# Sequence edits in a nanobody designed against SA2060

The target is SA2060, an uncharacterized HTH-type transcriptional regulator from Staphylococcus aureus, and the binder is a 126-residue nanobody.

Target sequence: MLSQEFFNSFITIYRPYLKLAEPILEKHNIYYGQWLILRDIAKHQPTTLIEISHRRAIEKPTARKTLKALIENDLITVENSLEDKRQKFLTLTPKGHELYEIVCLDVQKLQQAVVAKTNISQDQMQETINVMNQIHEILLKEAHND

Starting nanobody: QVQLQESGGGLVQPGSSLRLSCAASGFTFGNYNMHWVRQAPGKGPEWVSIISAVGNPTNYATSVKGRFSISRDNPSKTLYLQMNSLRPEDSAVYYCARVKVLKSLDETPSGDYDYRGQGTQVTVSS

Structure prediction before any mutation:
């Protein structure tokens, strides 16, 4: 019962948040799915299609389609591996890095504005983050058998 | 023409530190990720570290993580590798490299198309 309510509560935040975030992304000519992959690369570069697919729990063809669009827009680049001639690494271009930082600032303003309209304390947010990280870690492991 | 010149190698004892430098010219240094690669006699190249074009983030091979630190100074077009707690297995020729950028995910990587200098020898022996 409580676990069901807990999972429902964070699921119901998702779509209202997207409705507020999507205009910010649209201003910068980037779709939400593209933004999530760009952000993932910013945090984990140099990285691979396989690693992105794993971390985001999305199918490889879906990740590949999004990566293709990011490359075409000069936001990410593909590099040879110096060790394994068959492996390709993904990193941000300078343009991609600049876009990542600008979008982060605008998204941060939205998030701060939302929090400022609540009575949530720093301790409450930190405790919630810790709980959500534990849940996320387990869900990711259960989604994969590695 | 792209030119990369490594320096700062030498013969040192285990536990010592060295700082390698790489002077770059012939390209817009601040537009490219840069790498350190090393090669011991009779072995294939081993990737050591990457730094993004803008200086963050960085990443390292597991064998050097926590001991080595990559940095760059884009105005002076210089790449660095700070090597601490050196071990005999770190002995190699160290190269700075600009790795070939591919046009798409579909392009077959060739593996031969990087730019690197002549390298600088690091020898760690007791």
């Amino acid at each position: 019962m409580l676990s069901q309510e807990f999972f429902n509560s964070f699921i119901t935040i998702y779509r209202p948040y997207l409705k507020l975030a999507e205009p910010i992304l649209e201003k910068h000519n980037i779709y939400y799915g593209q933004w999530l992959i760009l952000r993932d690369i910013a945090k984990h570069q140099p990285t691979t299609l396989i690693e992105i697919s794993h971390r985001r729990a999305i199918e490889k063809p879906t990740a590949r389609k999004t990566l293709k669009a990011l490359i075409e827009n000069d936001l990410i680049t593909v590099e040879n591996s110096l060790e394994d001639k068959r492996q390709k690494f993904l990193t941000l271009t300078p343009k991609g890095h600049e876009l990542y930082e600008i979008v982060c600032l605008d998204v941060q303003k939205l998030q701060q504005a939302v929090v400022a309209k609540t009575n949530i304390s720093q301790d409450q947010m930190q405790e919630t983050i810790n709980v959500m990280n534990q849940i996320h870690e387990i869900l990711l492991k259960e989604a994969h058998n590695d | 023409q792209v030119q990369l010149q490594e320096s700062g190698g030498g013969l040192v004892q285990p536990g010592s530190s060295l700082r390698l430098s790489c002077a770059a010219s012939g390209f817009t240094f601040g537009n490219y990720n840069m790498h350190w690669v090393r090669q011991a006699p009779g072995k294939g190249p081993e990737w050591v570290s990457i730094i993004s074009a803008v200086g963050n983030p960085t990443n390292y091979a597991t064998s050097v993580k926590g001991r080595f630190s990559i940095s760059r100074d884009n105005p002076s077009k210089t790449l660095y590798l700070q090597m601490n707690s050196l071990r005999p297995e770190d002995s190699a020729v160290y190269y700075c490299a600009r790795v070939k950028v591919l046009k798409s995910l579909d392009e077959t990587p060739s593996g031969d198309y990087d730019y690197r200098g002549q390298g600088t020898q690091v020898t760690v022996s007791s």

The site centers on a target strand containing V78, E79 and N80, followed by a loop bearing L82 and E83. The binder's CDR3 pairs with this strand and reaches a helical patch at target R64, L67 and I71. CDR1 hydrogen-bonds to target E79, CDR2 lies near target Q45 and P46, and the framework meets the loop.

All structures and binding outcomes here are computational predictions, and none comes from an assay. Numbering is sequential along each chain rather than by an antibody scheme, and residues belong to the binder unless assigned to the target. Each mutant is built on and compared with the best design so far, called the parent sequence.

1. H35D/S104F alters CDR1 and CDR3. H35 hydrogen-bonds to target E79 and rests against target L82, while S104 only grazes target V78. Under these edits, predicted affinity moves sharply downward, and the parent sequence stays. The mutant has no reliable pose from which to read contacts. Repulsion between the new aspartate and target E79 is plausible, but the bulky phenylalanine may also contribute.

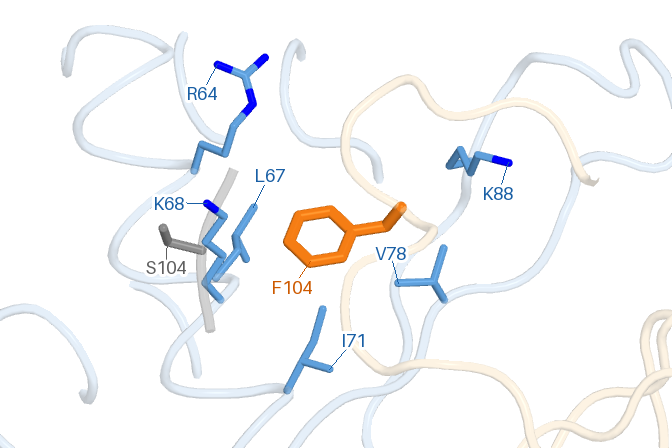
S104F near target R64, L67 and V78, with the old binder laid onto the new pose, the old side chain gray, the new one orange and target residues blue. Throughout, dashed lines are the polar contacts of just the one model drawn; the text goes by what most predictions agree on, which may be fewer bonds.

2. L105D replaces a CDR3 leucine that lies against target R64, L67 and I71. When this edit is put into the binder, predicted affinity falls. D105 forms a salt bridge with target R64 and keeps the backbone hydrogen bond to target K88, but the packing is gone, as are the bonds from N33 to target E79 and K100 to target N80. A short, charged side chain apparently cannot replace leucine's coverage of this largely nonpolar patch.

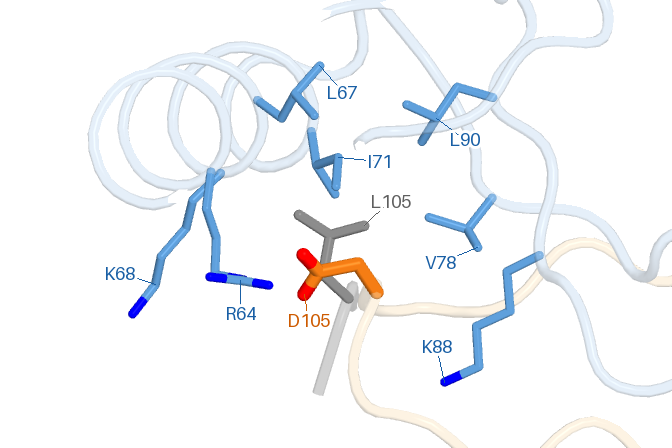
L105D among target R64, L67, I71 and K88.

3. V54L/G111P changes a CDR2 valine touching target H97 and a CDR3 glycine that skims target N80 and K85. Carrying both edits, the binder forms a modelled interaction that roughly matches that of the parent sequence, so neither is kept. L54 contacts target P94 instead, and P111 remains at the margin. Trading one peripheral contact for another probably gains little.

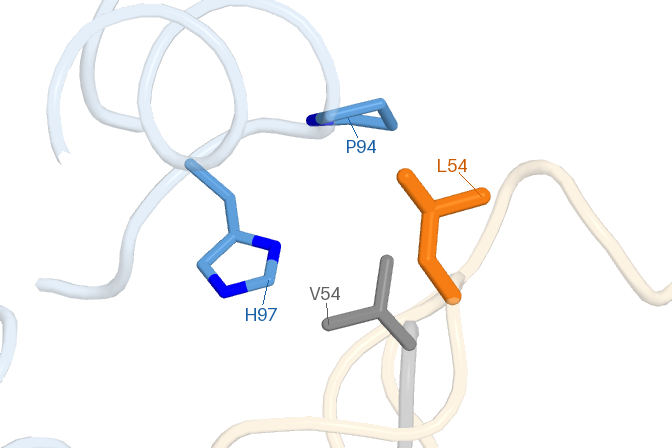
V54L beside target P94 and H97.

4. L102F/L105E changes two CDR3 leucines. L102 pairs its backbone with target V78 and touches target V78 and K88, while L105 covers the helical patch. In simulations of the complex, this mutant is predicted to bind about as favorably as the parent sequence, which is retained. F102 keeps the pairing and extends to target E79 and N80. E105 reaches target L49 and forms a salt bridge with target R64, while D106 loses its own. Gains at 102 may offset a cost at 105, or glutamate's length may suit the patch better than aspartate's.

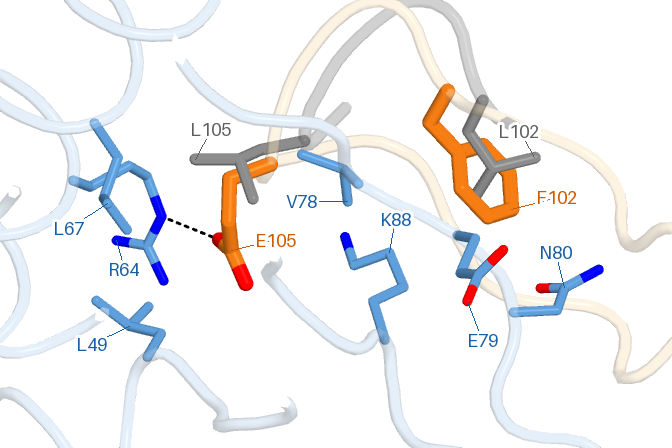
L102F/L105E with target L49, R64, V78 and K88.

5. A97L/V101Y enlarges two CDR3 residues with marginal contacts, A97 near target L82 and V101 near target T77 and V78. Under these edits, computed affinity hardly moves, and they are not carried forward. L97 now meets target L82, and Y101 lies along target T77 and E79. However, W47 loses target E83 and V99 loses target L82, so the added bulk seems only to redistribute contact.

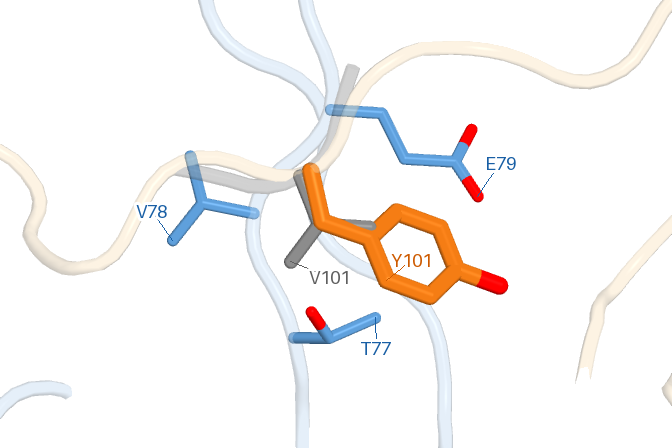
V101Y alongside target T77, V78 and E79.

6. V99P/Y113F also lies in CDR3. V99 touches target E79, N80 and L82, whereas Y113 has no persistent partner. With these edits in the binder, predicted affinity rises, and the mutant becomes the parent sequence. P99 touches only target E79, and K100 loses its backbone bond to target N80, but F113 and W47 now pack against target L82. Removing the tyrosine hydroxyl may favor contact with that leucine, and proline may stiffen the loop. Neither edit is tested alone.

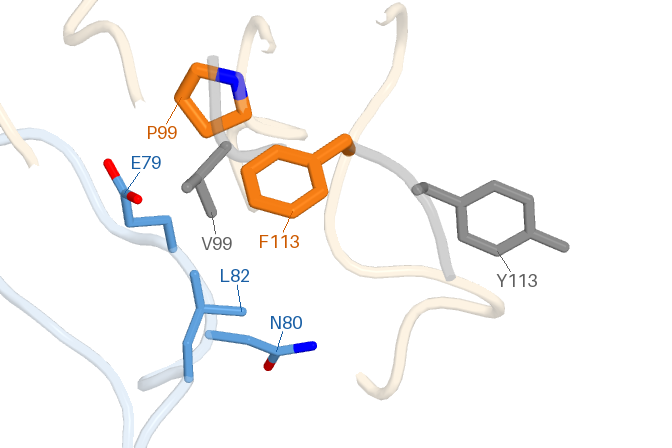
V99P/Y113F with target E79, N80 and L82.

7. L105Q places a neutral polar residue where leucine now contacts target R64, L67 and K88. Carrying it, the binder forms a modelled interaction that is probably weaker than that of the parent sequence. Of those partners, Q105 keeps only target K88. Like aspartate, glutamine appears to cover the helix poorly, which suggests that the earlier penalty is not solely a matter of charge.

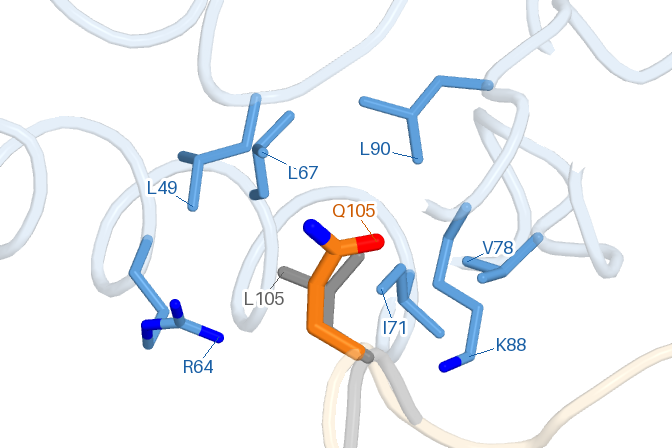
L105Q among target R64, L67, I71 and K88.

8. N59F/P99H changes a CDR2 asparagine resting on target P46 and the proline beside target E79. In simulations, this mutant is predicted to bind less favorably than the parent sequence. F59 adds target F89 and H99 hydrogen-bonds to target E79, yet V54, L102 and L105 each give up some packing. Losing proline's backbone constraint may outweigh the local gains, although N59F could share the cost.

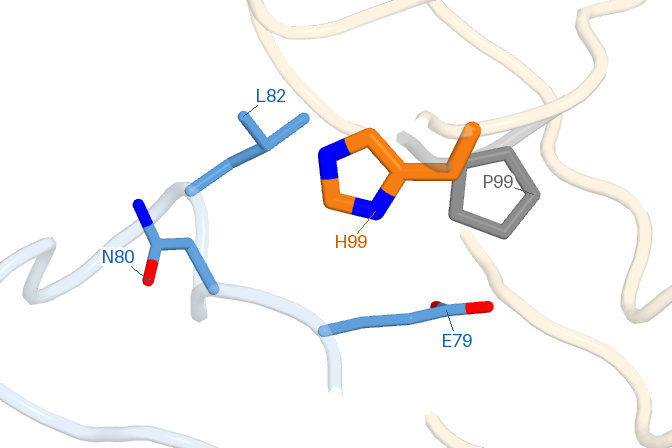
P99H beside target E79, N80 and L82.

9. D106K/E107Q removes two CDR3 acids. D106 forms a salt bridge with target R64, and the E107 backbone hydrogen-bonds to target K88. Under these edits, predicted affinity is essentially unmoved, and the parent sequence stays. The pose shifts and K106 finds no lasting partner, while Q107 keeps the backbone bond, which needs no particular side chain. The salt bridge seems dispensable, perhaps because water competes for both charges.

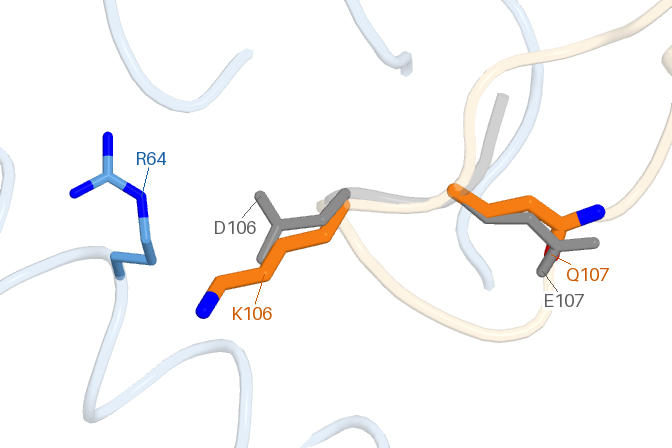
D106K/E107Q near target R64.

10. H35R/I50Y replaces the histidine bonded to target E79 and a CDR2 isoleucine that now only brushes target P46 and E79. When these edits enter the binder, predicted affinity falls slightly. R35 forms salt bridges with target E79 and E83 and bonds to the backbone of target N80, while Y50 meets target Q45, P46 and T91. The pose shifts, however, and W47 leaves target L82 and E83. Accommodating the larger side chains may cost a little more than their contacts return.

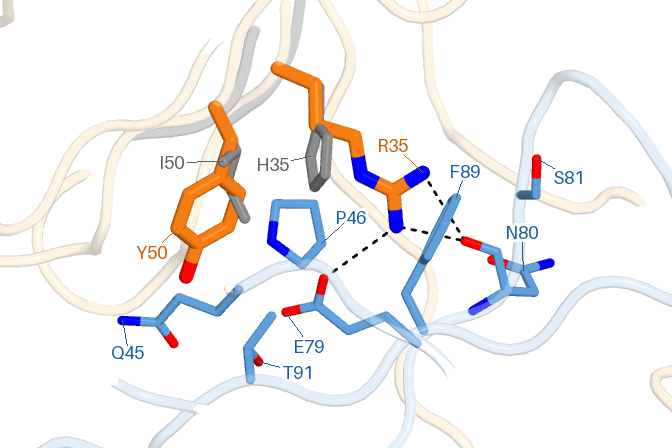
H35R/I50Y with target Q45, P46, E79 and N80, the old binder laid onto the new pose.

11. P99H/L102V changes the proline at target E79 and the leucine spanning target V78, E79 and K88. Carrying these edits, the binder forms a computed interaction weaker than that of the parent sequence. In a shifted pose, H99 again hydrogen-bonds to target E79, and V102 keeps its backbone pairing but reaches only target V78. Valine may be too short here. Both mutants containing P99H fare worse, which implicates that edit without isolating it.

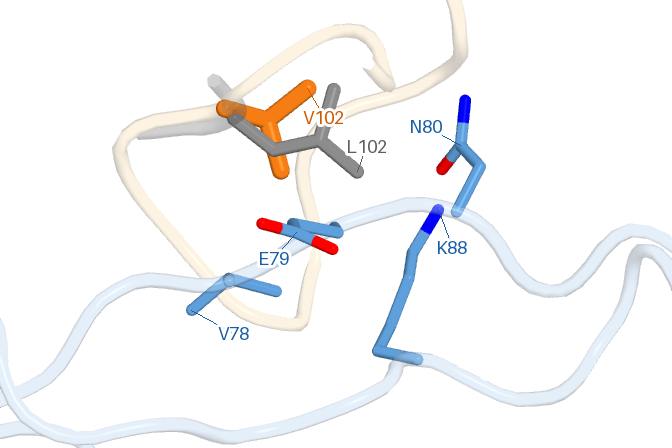
L102V with target V78, E79, N80 and K88.

12. N31E/V101M alters a CDR1 asparagine at the edge of target P94 and a CDR3 valine against target T77. In simulations, this mutant is predicted to bind about as favorably as the parent sequence and is set aside. Both new residues keep their predecessors' contacts, and K103 gains a salt bridge with target D74, while L102 and L105 lose some packing partners. Taken with mutant 5, this suggests that position 101 tolerates larger side chains.

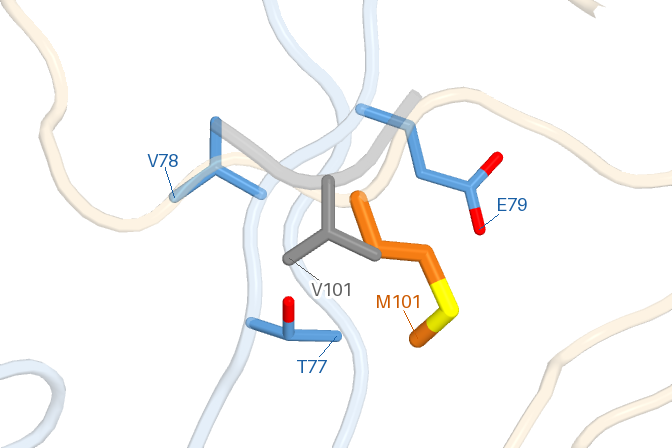
V101M alongside target T77, V78 and E79.

13. L102W/G111S replaces the leucine on target V78, E79 and K88 and a glycine that grazes target N80. Under these edits, predicted affinity moves downward. W102 keeps the backbone pairing and adds a backbone bond to target T77, but packs only against target V78, and S111 has no stable contact. The pose shifts, and both N33 and H35 lose their bonds to target E79. Tryptophan may be too large where phenylalanine fits, though the loss of glycine could also matter.

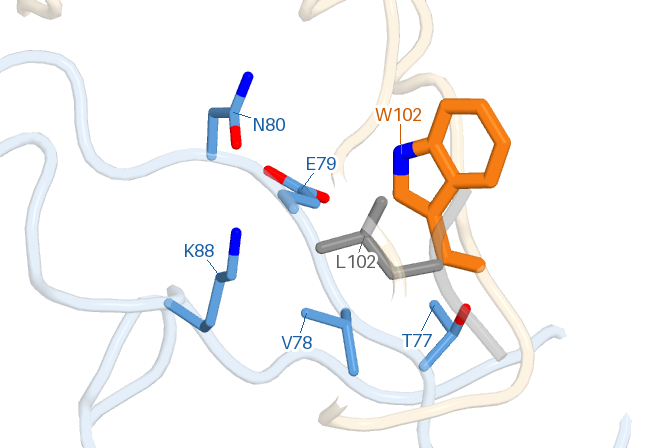
L102W with target T77, V78, E79 and K88.

14. D106Y replaces the aspartate paired with target R64. With this edit in the binder, predicted affinity holds, and the parent sequence is retained. Y106 hydrogen-bonds to the same arginine and lies against it. As in mutant 9, a negative charge appears unnecessary at this position.

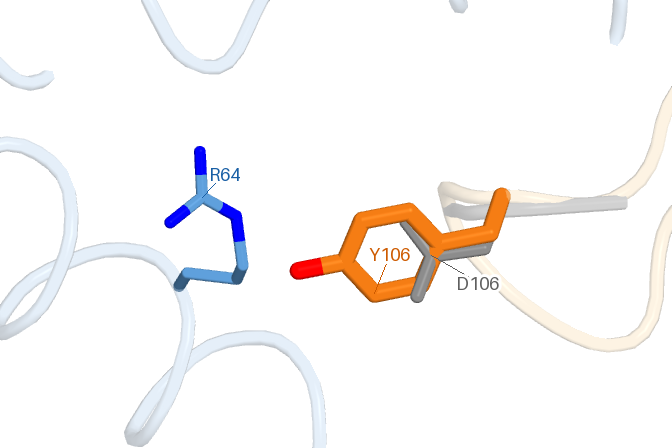
D106Y beside target R64.

15. S52T adds a methyl group to a CDR2 serine that has no consistent target contact. Carrying it, the binder forms a modelled interaction stronger than that of the parent sequence, and the edit is carried forward. T52 packs against target T91, with no contacts gained or lost elsewhere. The methyl group probably fills a small gap without disturbing its neighbors.

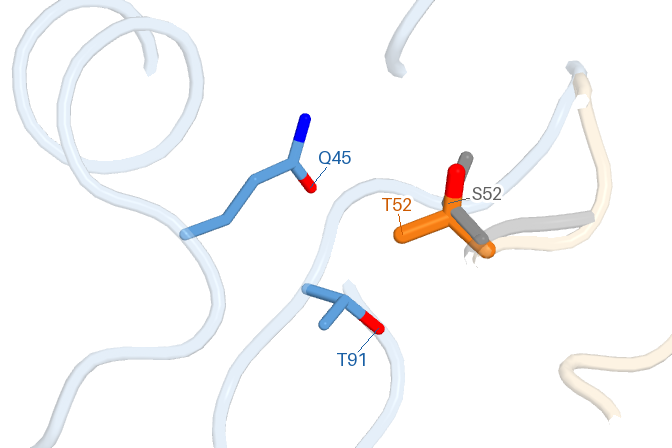
S52T near target Q45 and T91.

16. P57K/S104D changes a CDR2 proline resting on target Q45 and the CDR3 serine that skims target V78. In simulations, this mutant is predicted to bind more favorably than the parent sequence and replaces it. K57 keeps the contact with target Q45 and hydrogen-bonds to the backbone of target K43. D104 stays marginal, although neighboring L105 gains target V78. Lysine's reach to a backbone carbonyl is a plausible explanation, but an effect of D104 on the loop cannot be excluded.

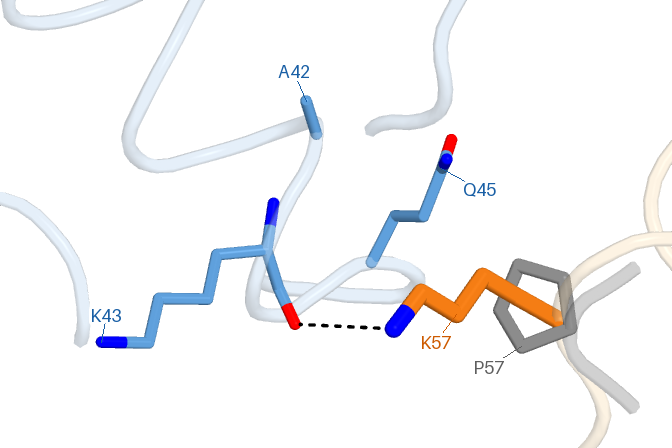
P57K with target A42, K43 and Q45.

17. D112L replaces a CDR3 aspartate that hydrogen-bonds to target N80 and touches target L82. Under this edit, predicted affinity does not move appreciably, and D112 stays. L112 packs against both target residues, so added nonpolar contact may roughly balance the lost hydrogen bond.

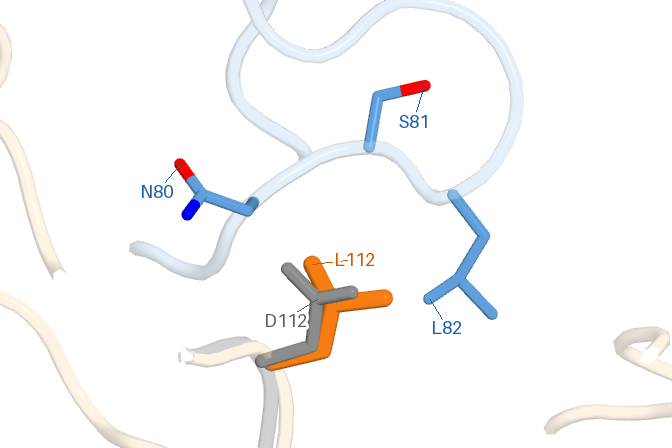
D112L beside target N80, S81 and L82.

The best design overall is mutant 16, which carries S52T/P57K/V99P/S104D/Y113F. It is predicted to bind far better than the starting nanobody, and its interface is modelled with confidence.

Final nanobody: QVQLQESGGGLVQPGSSLRLSCAASGFTFGNYNMHWVRQAPGKGPEWVSIITAVGNKTNYATSVKGRFSISRDNPSKTLYLQMNSLRPEDSAVYYCARPKVLKDLDETPSGDFDYRGQGTQVTVSS

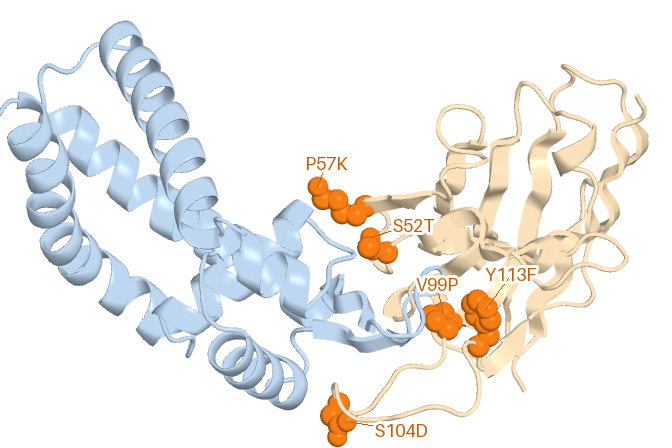
The final complex, with the target pale blue, the binder pale orange and side chains that differ from the start as orange spheres.

The predictions favor a binder anchored on the target strand, with N33 and H35 hydrogen-bonding to target E79 and the backbone at 102 pairing with target V78. Around that anchor they favor nonpolar side chains: leucine or possibly phenylalanine at 102, leucine at 105 against the helix, and W47 and F113 on target L82, with F113 accompanied by proline at 99. In CDR2 they favor threonine at 52 against target T91, and lysine at 57 reaching the backbone of target K43, tested only alongside D104. Positions 101, 106 and 112 appear tolerant.

The predictions disfavor aspartate and probably glutamine at 105. On the less direct evidence of paired edits, they also disfavor aspartate and, mildly, arginine at 35, histidine at 99, and valine or tryptophan at 102. Extra salt bridges or bulk bring no predicted benefit in these mutants when they come at the expense of existing contacts.